The target is a HigA2-like helix-turn-helix domain-containing protein from Gammaproteobacteria, and the sequence used here may be just one domain of it. The modelled site spans two stretches of the chain, each mixing helix and loop, with acidic, small polar and hydrophobic residues side by side.

Target: MIEIEESSGNVYDDLGMDNAIDMSAKSELATKMNEVIKARRLTHVQASEIMGLSQATISGILRGDFRDVGEARMKECLSLLEHDIPDQ

Starting nanobody: QVQLVESGGGLVQAGGSLRLSCAASGITLSSYWNGWYRQAPGKERELVAGIRSRSSRTYYADSVKGRFTISRDNAKNTVYLQMNSLKPEDTAVYYCAAIELSDNPSDYWGQGTQVTVSS

Predicted complex (target, then binder):
């Protein structure tokens, strides 16, 4: 059985599967970040200070604009959120 | 021109101590999130310790907690990493970073300083 995937018509069509897997992993990380931020009622300014990320970068991540943010960087930032102790 | 210059690396025996310094010019370090990162051969760079902008609040990776201390001297525009009870696993190039938290971000990195811990 042959499955044929239709090309999207842009210059990165042949890389679409790898990009989709990478974006899916980043999407999970962004979702976890958002959950922690909401559960702790952090502002984007507070989250920026904890994670060592600019407010522009955090805002982008939380709205799905994380193509140019490395997966390893996002894992690091999630660890910073998870290790932050509210009283410290 | 922004410049971060690390110093204080070297060869030390296990159980020993080193203090790394990162002197900044062209920026005021306390206005940035400051971090020490390390990268061992064959491994990804990892965050070791961080100190928040305009604050004394700190972060430590579990592998160094209790042994390493990050601090910042605003008068000298310098961030330090005091490393005690060093282990061979701490061998890496250590990098200083200053991360801008504004809507127009800039990140600055030093060239790195080698730390080698012999067993």
């Amino acid at each position: 059985m042959i499955e044929i995937e239709e090309s999207s018509g842009n210059v990165y069509d042949d890389l679409g599967m790898d990009n989709a897997i990478d974006m899916s992993a980043k999407s999970e990380l962004a979702t976890k970040m958002n959950e922690v931020i909401k559960a702790r009622r952090l502002t984007h300014v507070q989250a920026s200070e904890i994670m060592g990320l600019s407010q522009a970068t955090i805002s982008g991540i939380l709205r799905g604009d994380f193509r140019d943010v490395g997966e390893a960087r996002m894992k690091e930032c999630l660890s910073l959120l998870e290790h932050d102790i509210p009283d410290q | 021109q922004v410049q971060l210059v690390e110093s204080g690396g070297g060869l030390v025996q296990a159980g020993g101590s080193l203090r790394l310094s990162c002197a900044a010019s062209g920026i005021t370090l306390s206005s940035y999130w400051n971090g020490w990162y390390r990268q061992a051969p064959g491994k990804e760079r990892e965050l070791v310790a961080g100190i928040r902008s305009r604050s004394s609040r700190t972060y430590y990776a579990d592998s160094v907690k209790g042994r390493f201390t990050i601090s910042r001297d605003n008068a000298k525009n310098t961030v330090y990493l005091q490393m005690n009870s060093l282990k061979p696993e701490d061998t890496a190039v250590y990098y200083c970073a200053a991360i801008e938290l504004s809507d127009n971000p800039s990140d600055y990195w030093g060239q790195g300083t080698q730390v080698t811990v012999s067993s």

Numbering runs sequentially along each chain, without an antibody scheme. All structures and outcomes come from comparing computed models of the interface, and none is measured. Each round applies substitutions to the template, the best design so far, and only a variant that ranks higher replaces it.

Round 1 changes Y to V at position 32 in the nanobody's CDR1 and L to I at position 101 in CDR3, and the variant ranks lower. One substitution removes an aromatic ring and the other reshapes a hydrophobic side chain. Neither this variant nor the starting design can be placed reliably on the target, so contacts cannot explain the difference.

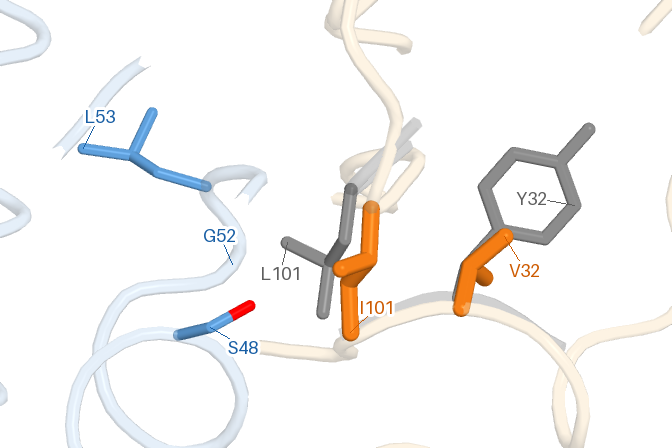
Y to V at position 32 and L to I at position 101 near target S48, G52 and L53, with the old binder laid onto the new pose (old side chains gray, new ones orange, target residues blue). Here and below, any dashes link polar atoms that lie close in one sampled model; the text goes by what most predictions agree on, which may be fewer bonds.

Round 2 changes L to T at position 101 and N to S at position 104, giving a better predicted binder and a new template. A defined interface now appears: T101 rests against target S48, G52 and L53, while S104 grazes target S54. A smaller, partly polar threonine may suit this junction of helix and loop better than leucine does, though the two substitutions cannot be credited separately.

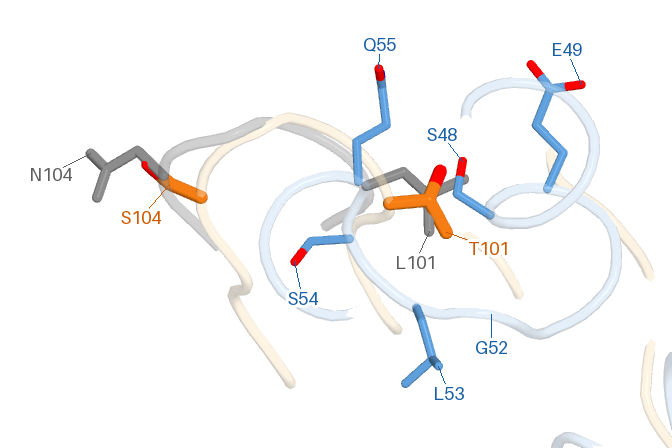
L to T at position 101 and N to S at position 104, with target S48, G52, L53 and S54.

In round 3, Y to W at position 59 in CDR2 and D to H at position 103 are predicted to impair binding severely. In the template, Y59 hydrogen-bonds to target S79 and lies against target L80 and H83, while D103 brushes target S54, Q55 and A56. The variant has no dependable placement. Tryptophan is bulkier and lacks tyrosine's hydroxyl, and histidine removes a negative charge, so either could be responsible.

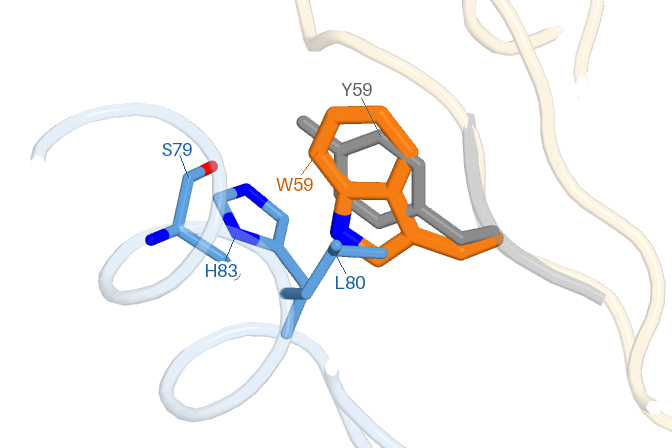
Y to W at position 59, laid onto the earlier pose beside target S79, L80 and H83.

Round 4 makes one substitution, I to L at position 99 in CDR3, and predicted affinity is higher, so it is kept. Both side chains only skim target G52 and R73. The differences arise elsewhere: binder W33 gains hydrogen bonds to the backbone of target E49 and I50, and target E76 trades a hydrogen bond with the backbone of binder L47 for one with binder Y37. Moving the side chain's branch point away from the backbone may let the nanobody settle differently.

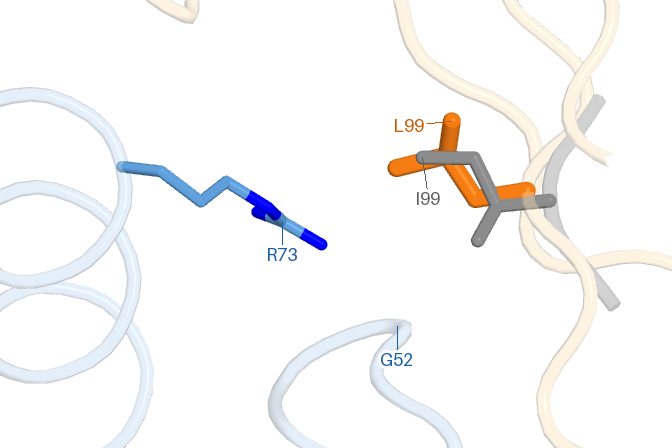
I to L at position 99, with target G52 and R73.

Round 5 combines L to I at position 99, S to N at position 102 and D to V at position 103, and ranks far lower. The template's S102 lightly contacts target S54 and Q55, and its D103 hydrogen-bonds to the backbone of target A56. How the variant docks is uncertain. Valine's side chain cannot form that bond, and isoleucine undoes the previous round, so both plausibly contribute.

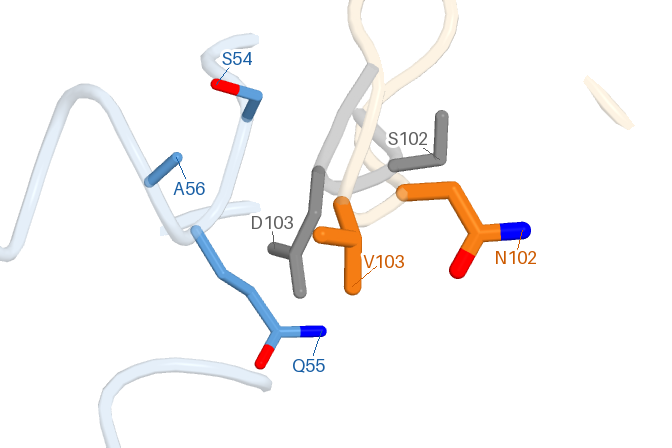
D to V at position 103 and S to N at position 102, with target S54, Q55 and A56.

With S to P at position 53 and P to S at position 105, the round 6 variant is expected to be a stronger binder, and it becomes the template. Binder P53 sits against target E49, where serine had no consistent contact, while position 105 gives up its contact with target S54. Target E49 also gains a salt bridge with binder R54 and a contact with T101, and D103 adds a hydrogen bond to the backbone of target Q55. Proline may stiffen CDR2 in a useful shape, but added freedom in CDR3 could matter too.

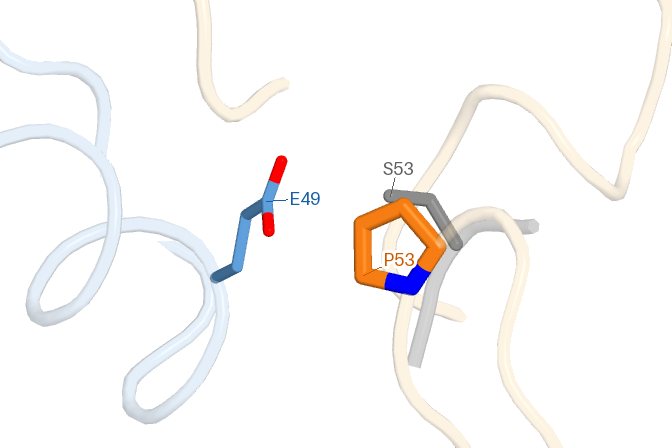
S to P at position 53, with target E49.

Round 7 changes E to Y at position 100 and T to N at position 101, yielding a much poorer predicted binder. Y100 presses against target S48, L53 and S54, where glutamate made only light contacts. However, N101 loses threonine's backbone hydrogen bond to target S48 and its fit against target S48, E49 and G52. D103 also loses its bonds to the target backbone. The ring's added contact apparently does not make up for a disturbed loop.

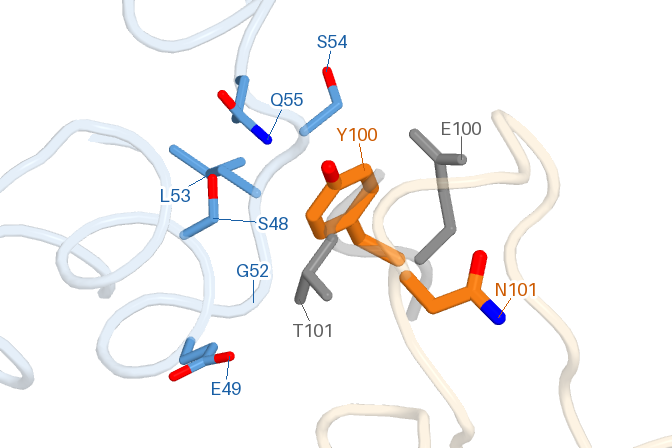
T to N at position 101 and E to Y at position 100, with target S48, E49, G52, L53 and S54.

Round 8 pairs L to E at position 99 with E to Y at position 100, and predicted affinity is far lower. L99 lies against target G52 in the template, but the variant finds no convincing binding position. Glycine exposes a flat patch of backbone, which is probably easier to cover with leucine than with a charged group. The tyrosine may share the blame.

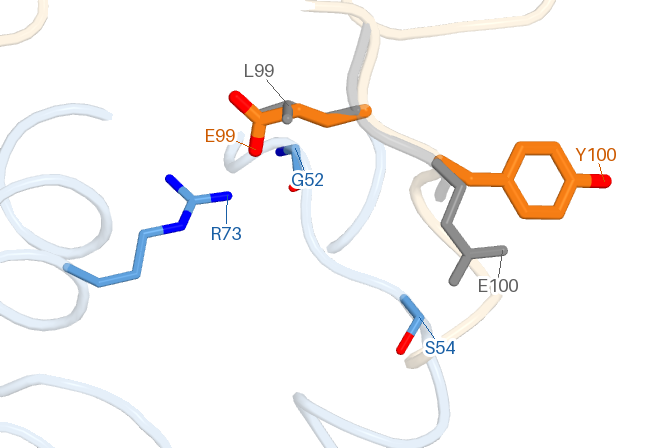
E to Y at position 100 and L to E at position 99, laid onto the earlier pose beside target G52, S54 and R73.

Round 9 brings E to S at position 100, S to T at position 102 and S to Y at position 106, which together are predicted to improve binding and are carried forward. E100 only brushed target G52, L53 and S54, whereas S100 forms a backbone-to-backbone hydrogen bond with target S54. Position 102 remains a marginal contact, and position 106 has no lasting contact before or after. A small residue at position 100 may let the main chains approach, though no variant tests it alone.

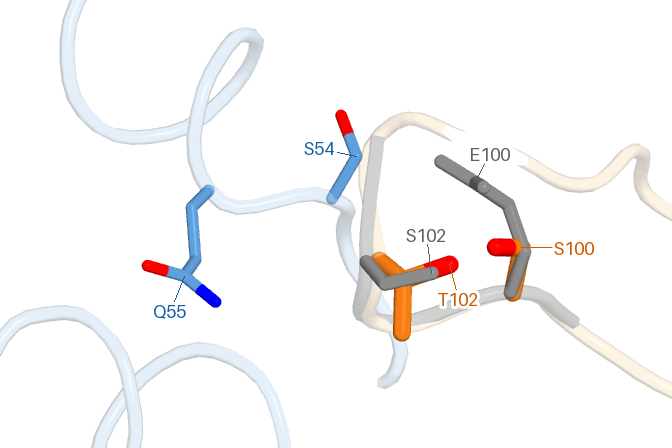
E to S at position 100 and S to T at position 102, with target S54 and Q55.

In round 10, W to H at position 33 ranks far lower. W33 hydrogen-bonds to the backbone of target I50 and covers target M51, G52 and L80. With histidine, the complex is no longer modelled with confidence. Histidine can also donate a hydrogen bond, so this lone substitution suggests that tryptophan's reach and broad hydrophobic face are what the patch needs.

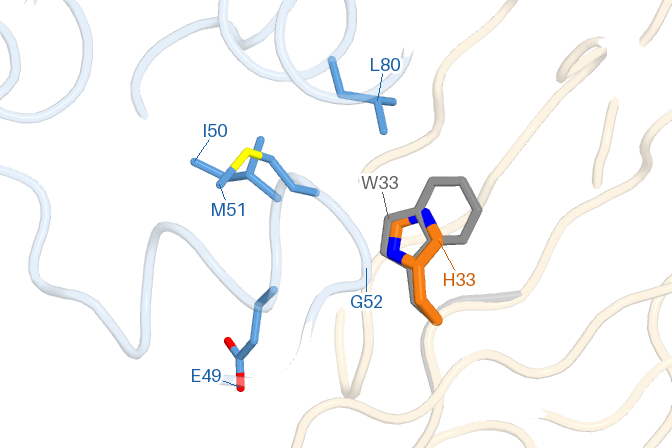
W to H at position 33, laid onto the earlier pose beside target I50, M51, G52 and L80.

Round 11 changes R to K at position 54 and S to Y at position 100, and the result is expected to be a much weaker binder. Lysine keeps the positive charge but not the salt bridge with target E49. Y100 leans on target S54 without the main-chain bond that serine made. L99 also leaves target G52, and D103 loses its bonds to target Q55 and A56, an echo of round 7 that suggests tyrosine displaces the loop.

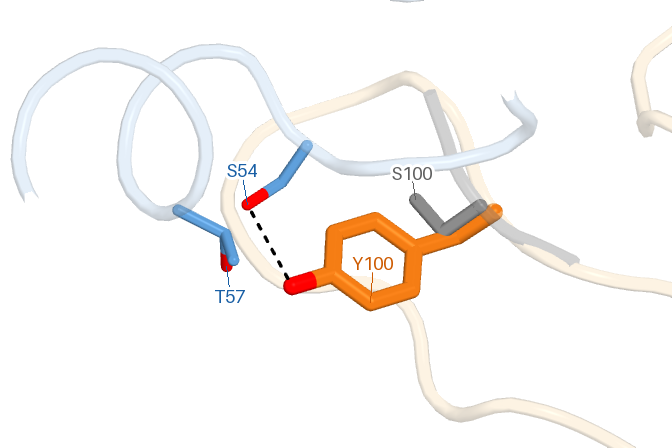
S to Y at position 100, with target S54 and T57.

Round 12 tries R to Y at position 52 alone, and predicted affinity is much lower. Binder R52 runs along target E49 and I50 and forms a salt bridge with target D84. Tyrosine still meets I50 and hydrogen-bonds to D84, but cannot pair charges. Hydrogen bonds also vanish between binder R57, D62 and T101 and target I85, H83 and S48, respectively. A long, positive side chain seems to help align the wider interface.

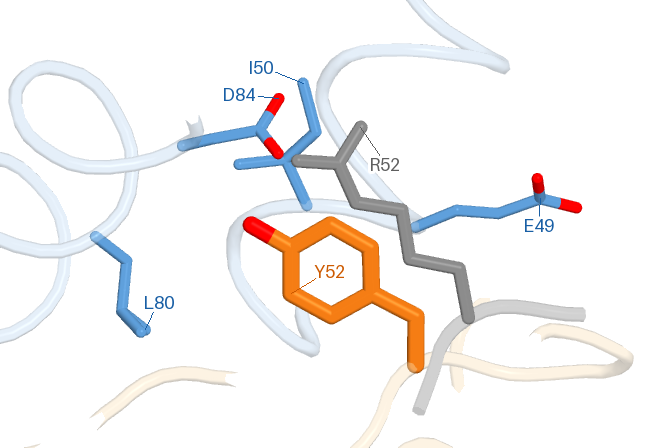
R to Y at position 52, with target E49, I50, L80 and D84.

P to N at position 53 and D to L at position 103 make the round 13 variant a far poorer predicted binder. It lacks both the proline that met target E49 and the carboxylate beside the backbone of target Q55 and A56, and its placement is unreliable. Aspartate is well suited to accepting hydrogen bonds from backbone amides, so its loss is a likely contributor.

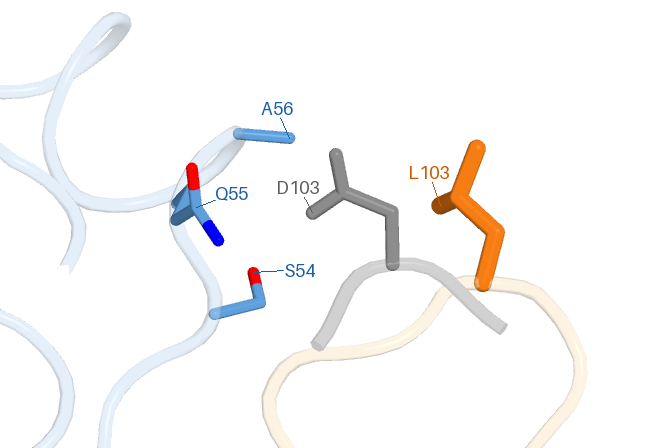
D to L at position 103, laid onto the earlier pose beside target S54, Q55 and A56.

Round 14 changes W to N at position 33, R to Q at position 52 and R to I at position 57, and ranks far below the template. Binder R57 had formed salt bridges with target D84 and D87 and a hydrogen bond to the backbone of target I85. No clear docking survives, probably because the tryptophan's cover and the charges facing this acidic loop are removed together.

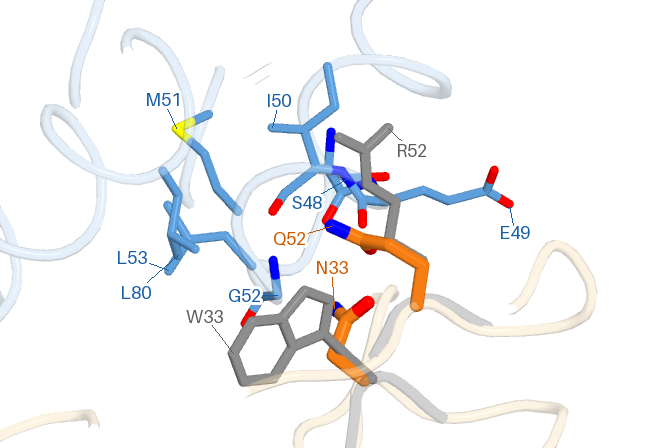
W to N at position 33 and R to Q at position 52, laid onto the earlier pose beside target E49, I50, M51, G52 and L80.

In round 15, R to Y at position 52, Y to L at position 59 and T to G at position 101 are predicted to impair binding greatly. The binding geometry becomes uncertain. Leucine has no hydroxyl for target S79, and glycine has no side chain to rest on target S48, E49 and G52. Since the substitution at position 52 was already costly alone, the cost of the others is unknown.

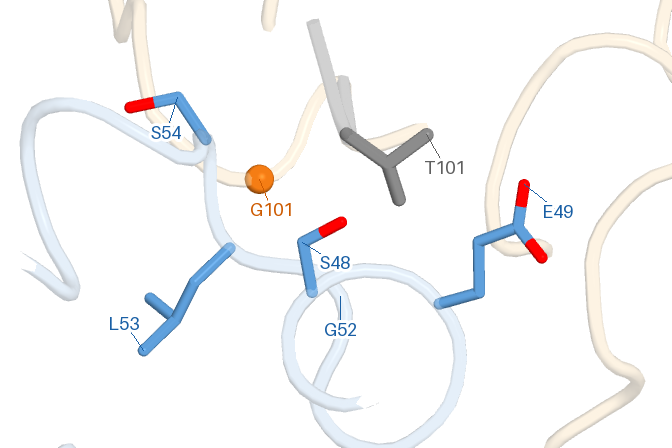
T to G at position 101, laid onto the earlier pose beside target S48, E49 and G52.

Round 16 joins R to Y at position 52 with L to D at position 99 and T to L at position 102, and a much weaker binder is expected. No trustworthy complex emerges. Beyond removing the salt bridge to target D84, it puts a charge where leucine covered target G52, as in round 8. T102 only grazed target S54, so its part is hard to judge.

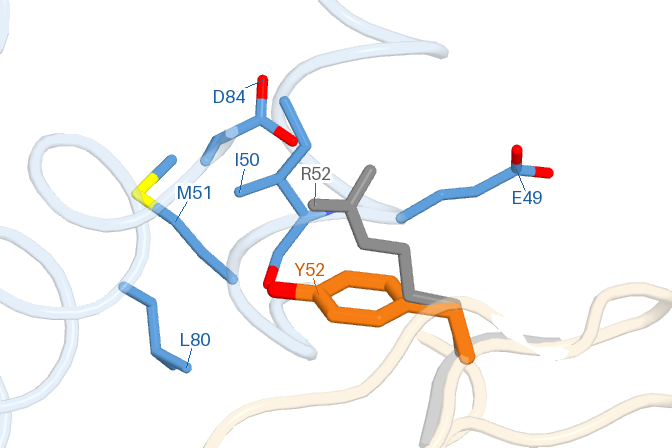
R to Y at position 52, laid onto the earlier pose beside target E49, I50 and D84.

Round 17 changes Y to K at position 59 and T to E at position 101, and the variant ranks far lower. It too lacks a settled position on the target. Lysine removes the ring that lay against target L80 and H83, while glutamate would bring a negative charge near target E49, where repulsion is plausible.

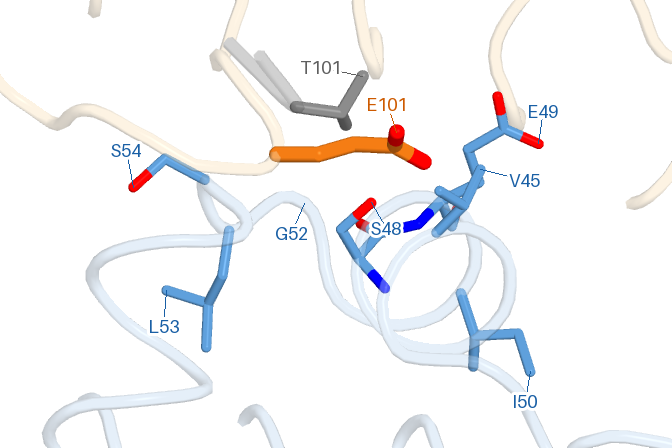
T to E at position 101, laid onto the earlier pose beside target S48, E49 and G52.

The best design overall is the template from round 9, which carries the substitutions of rounds 2, 4, 6 and 9. It is a far better predicted binder than the start, and its interface is modelled with confidence.

Final nanobody: QVQLVESGGGLVQAGGSLRLSCAASGITLSSYWNGWYRQAPGKERELVAGIRPRSSRTYYADSVKGRFTISRDNAKNTVYLQMNSLKPEDTAVYYCAALSTTDSSYDYWGQGTQVTVSS

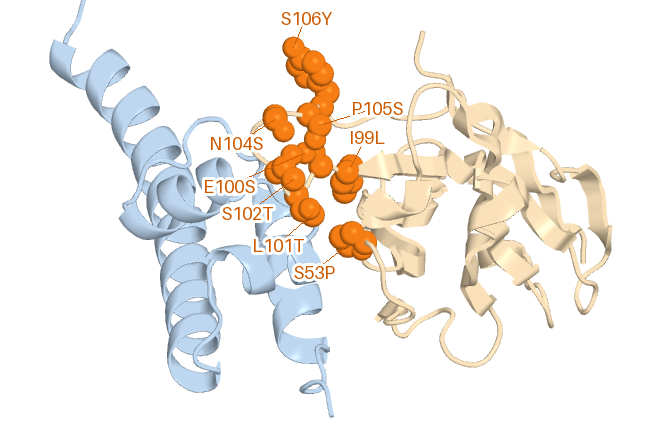
The whole final complex, with the target pale blue, the binder pale orange and side chains that differ from the start as orange spheres.

Against this target, the predictions favor aromatic anchors flanked by arginines. Binder W33 covers the patch at target M51, G52 and L80, and Y59 offers a ring to target L80 and H83 and a hydrogen bond to target S79. Binder R52, R54 and R57 meet the target's acidic E49, D84 and D87, with binder P53 alongside. The framework helps too, with Y37 and L47 at target E76 and D62 at target H83.

In CDR3, they favor leucine at position 99 followed by compact polar residues, S100, T101 and D103, which let the loop hydrogen-bond to the target, largely through backbone atoms. They argue most directly against histidine at position 33 and tyrosine at position 52, each tested alone. Combined substitutions also caution against a negative charge at position 99 or 101, a bulky ring at position 100, and replacing Y59 or D103.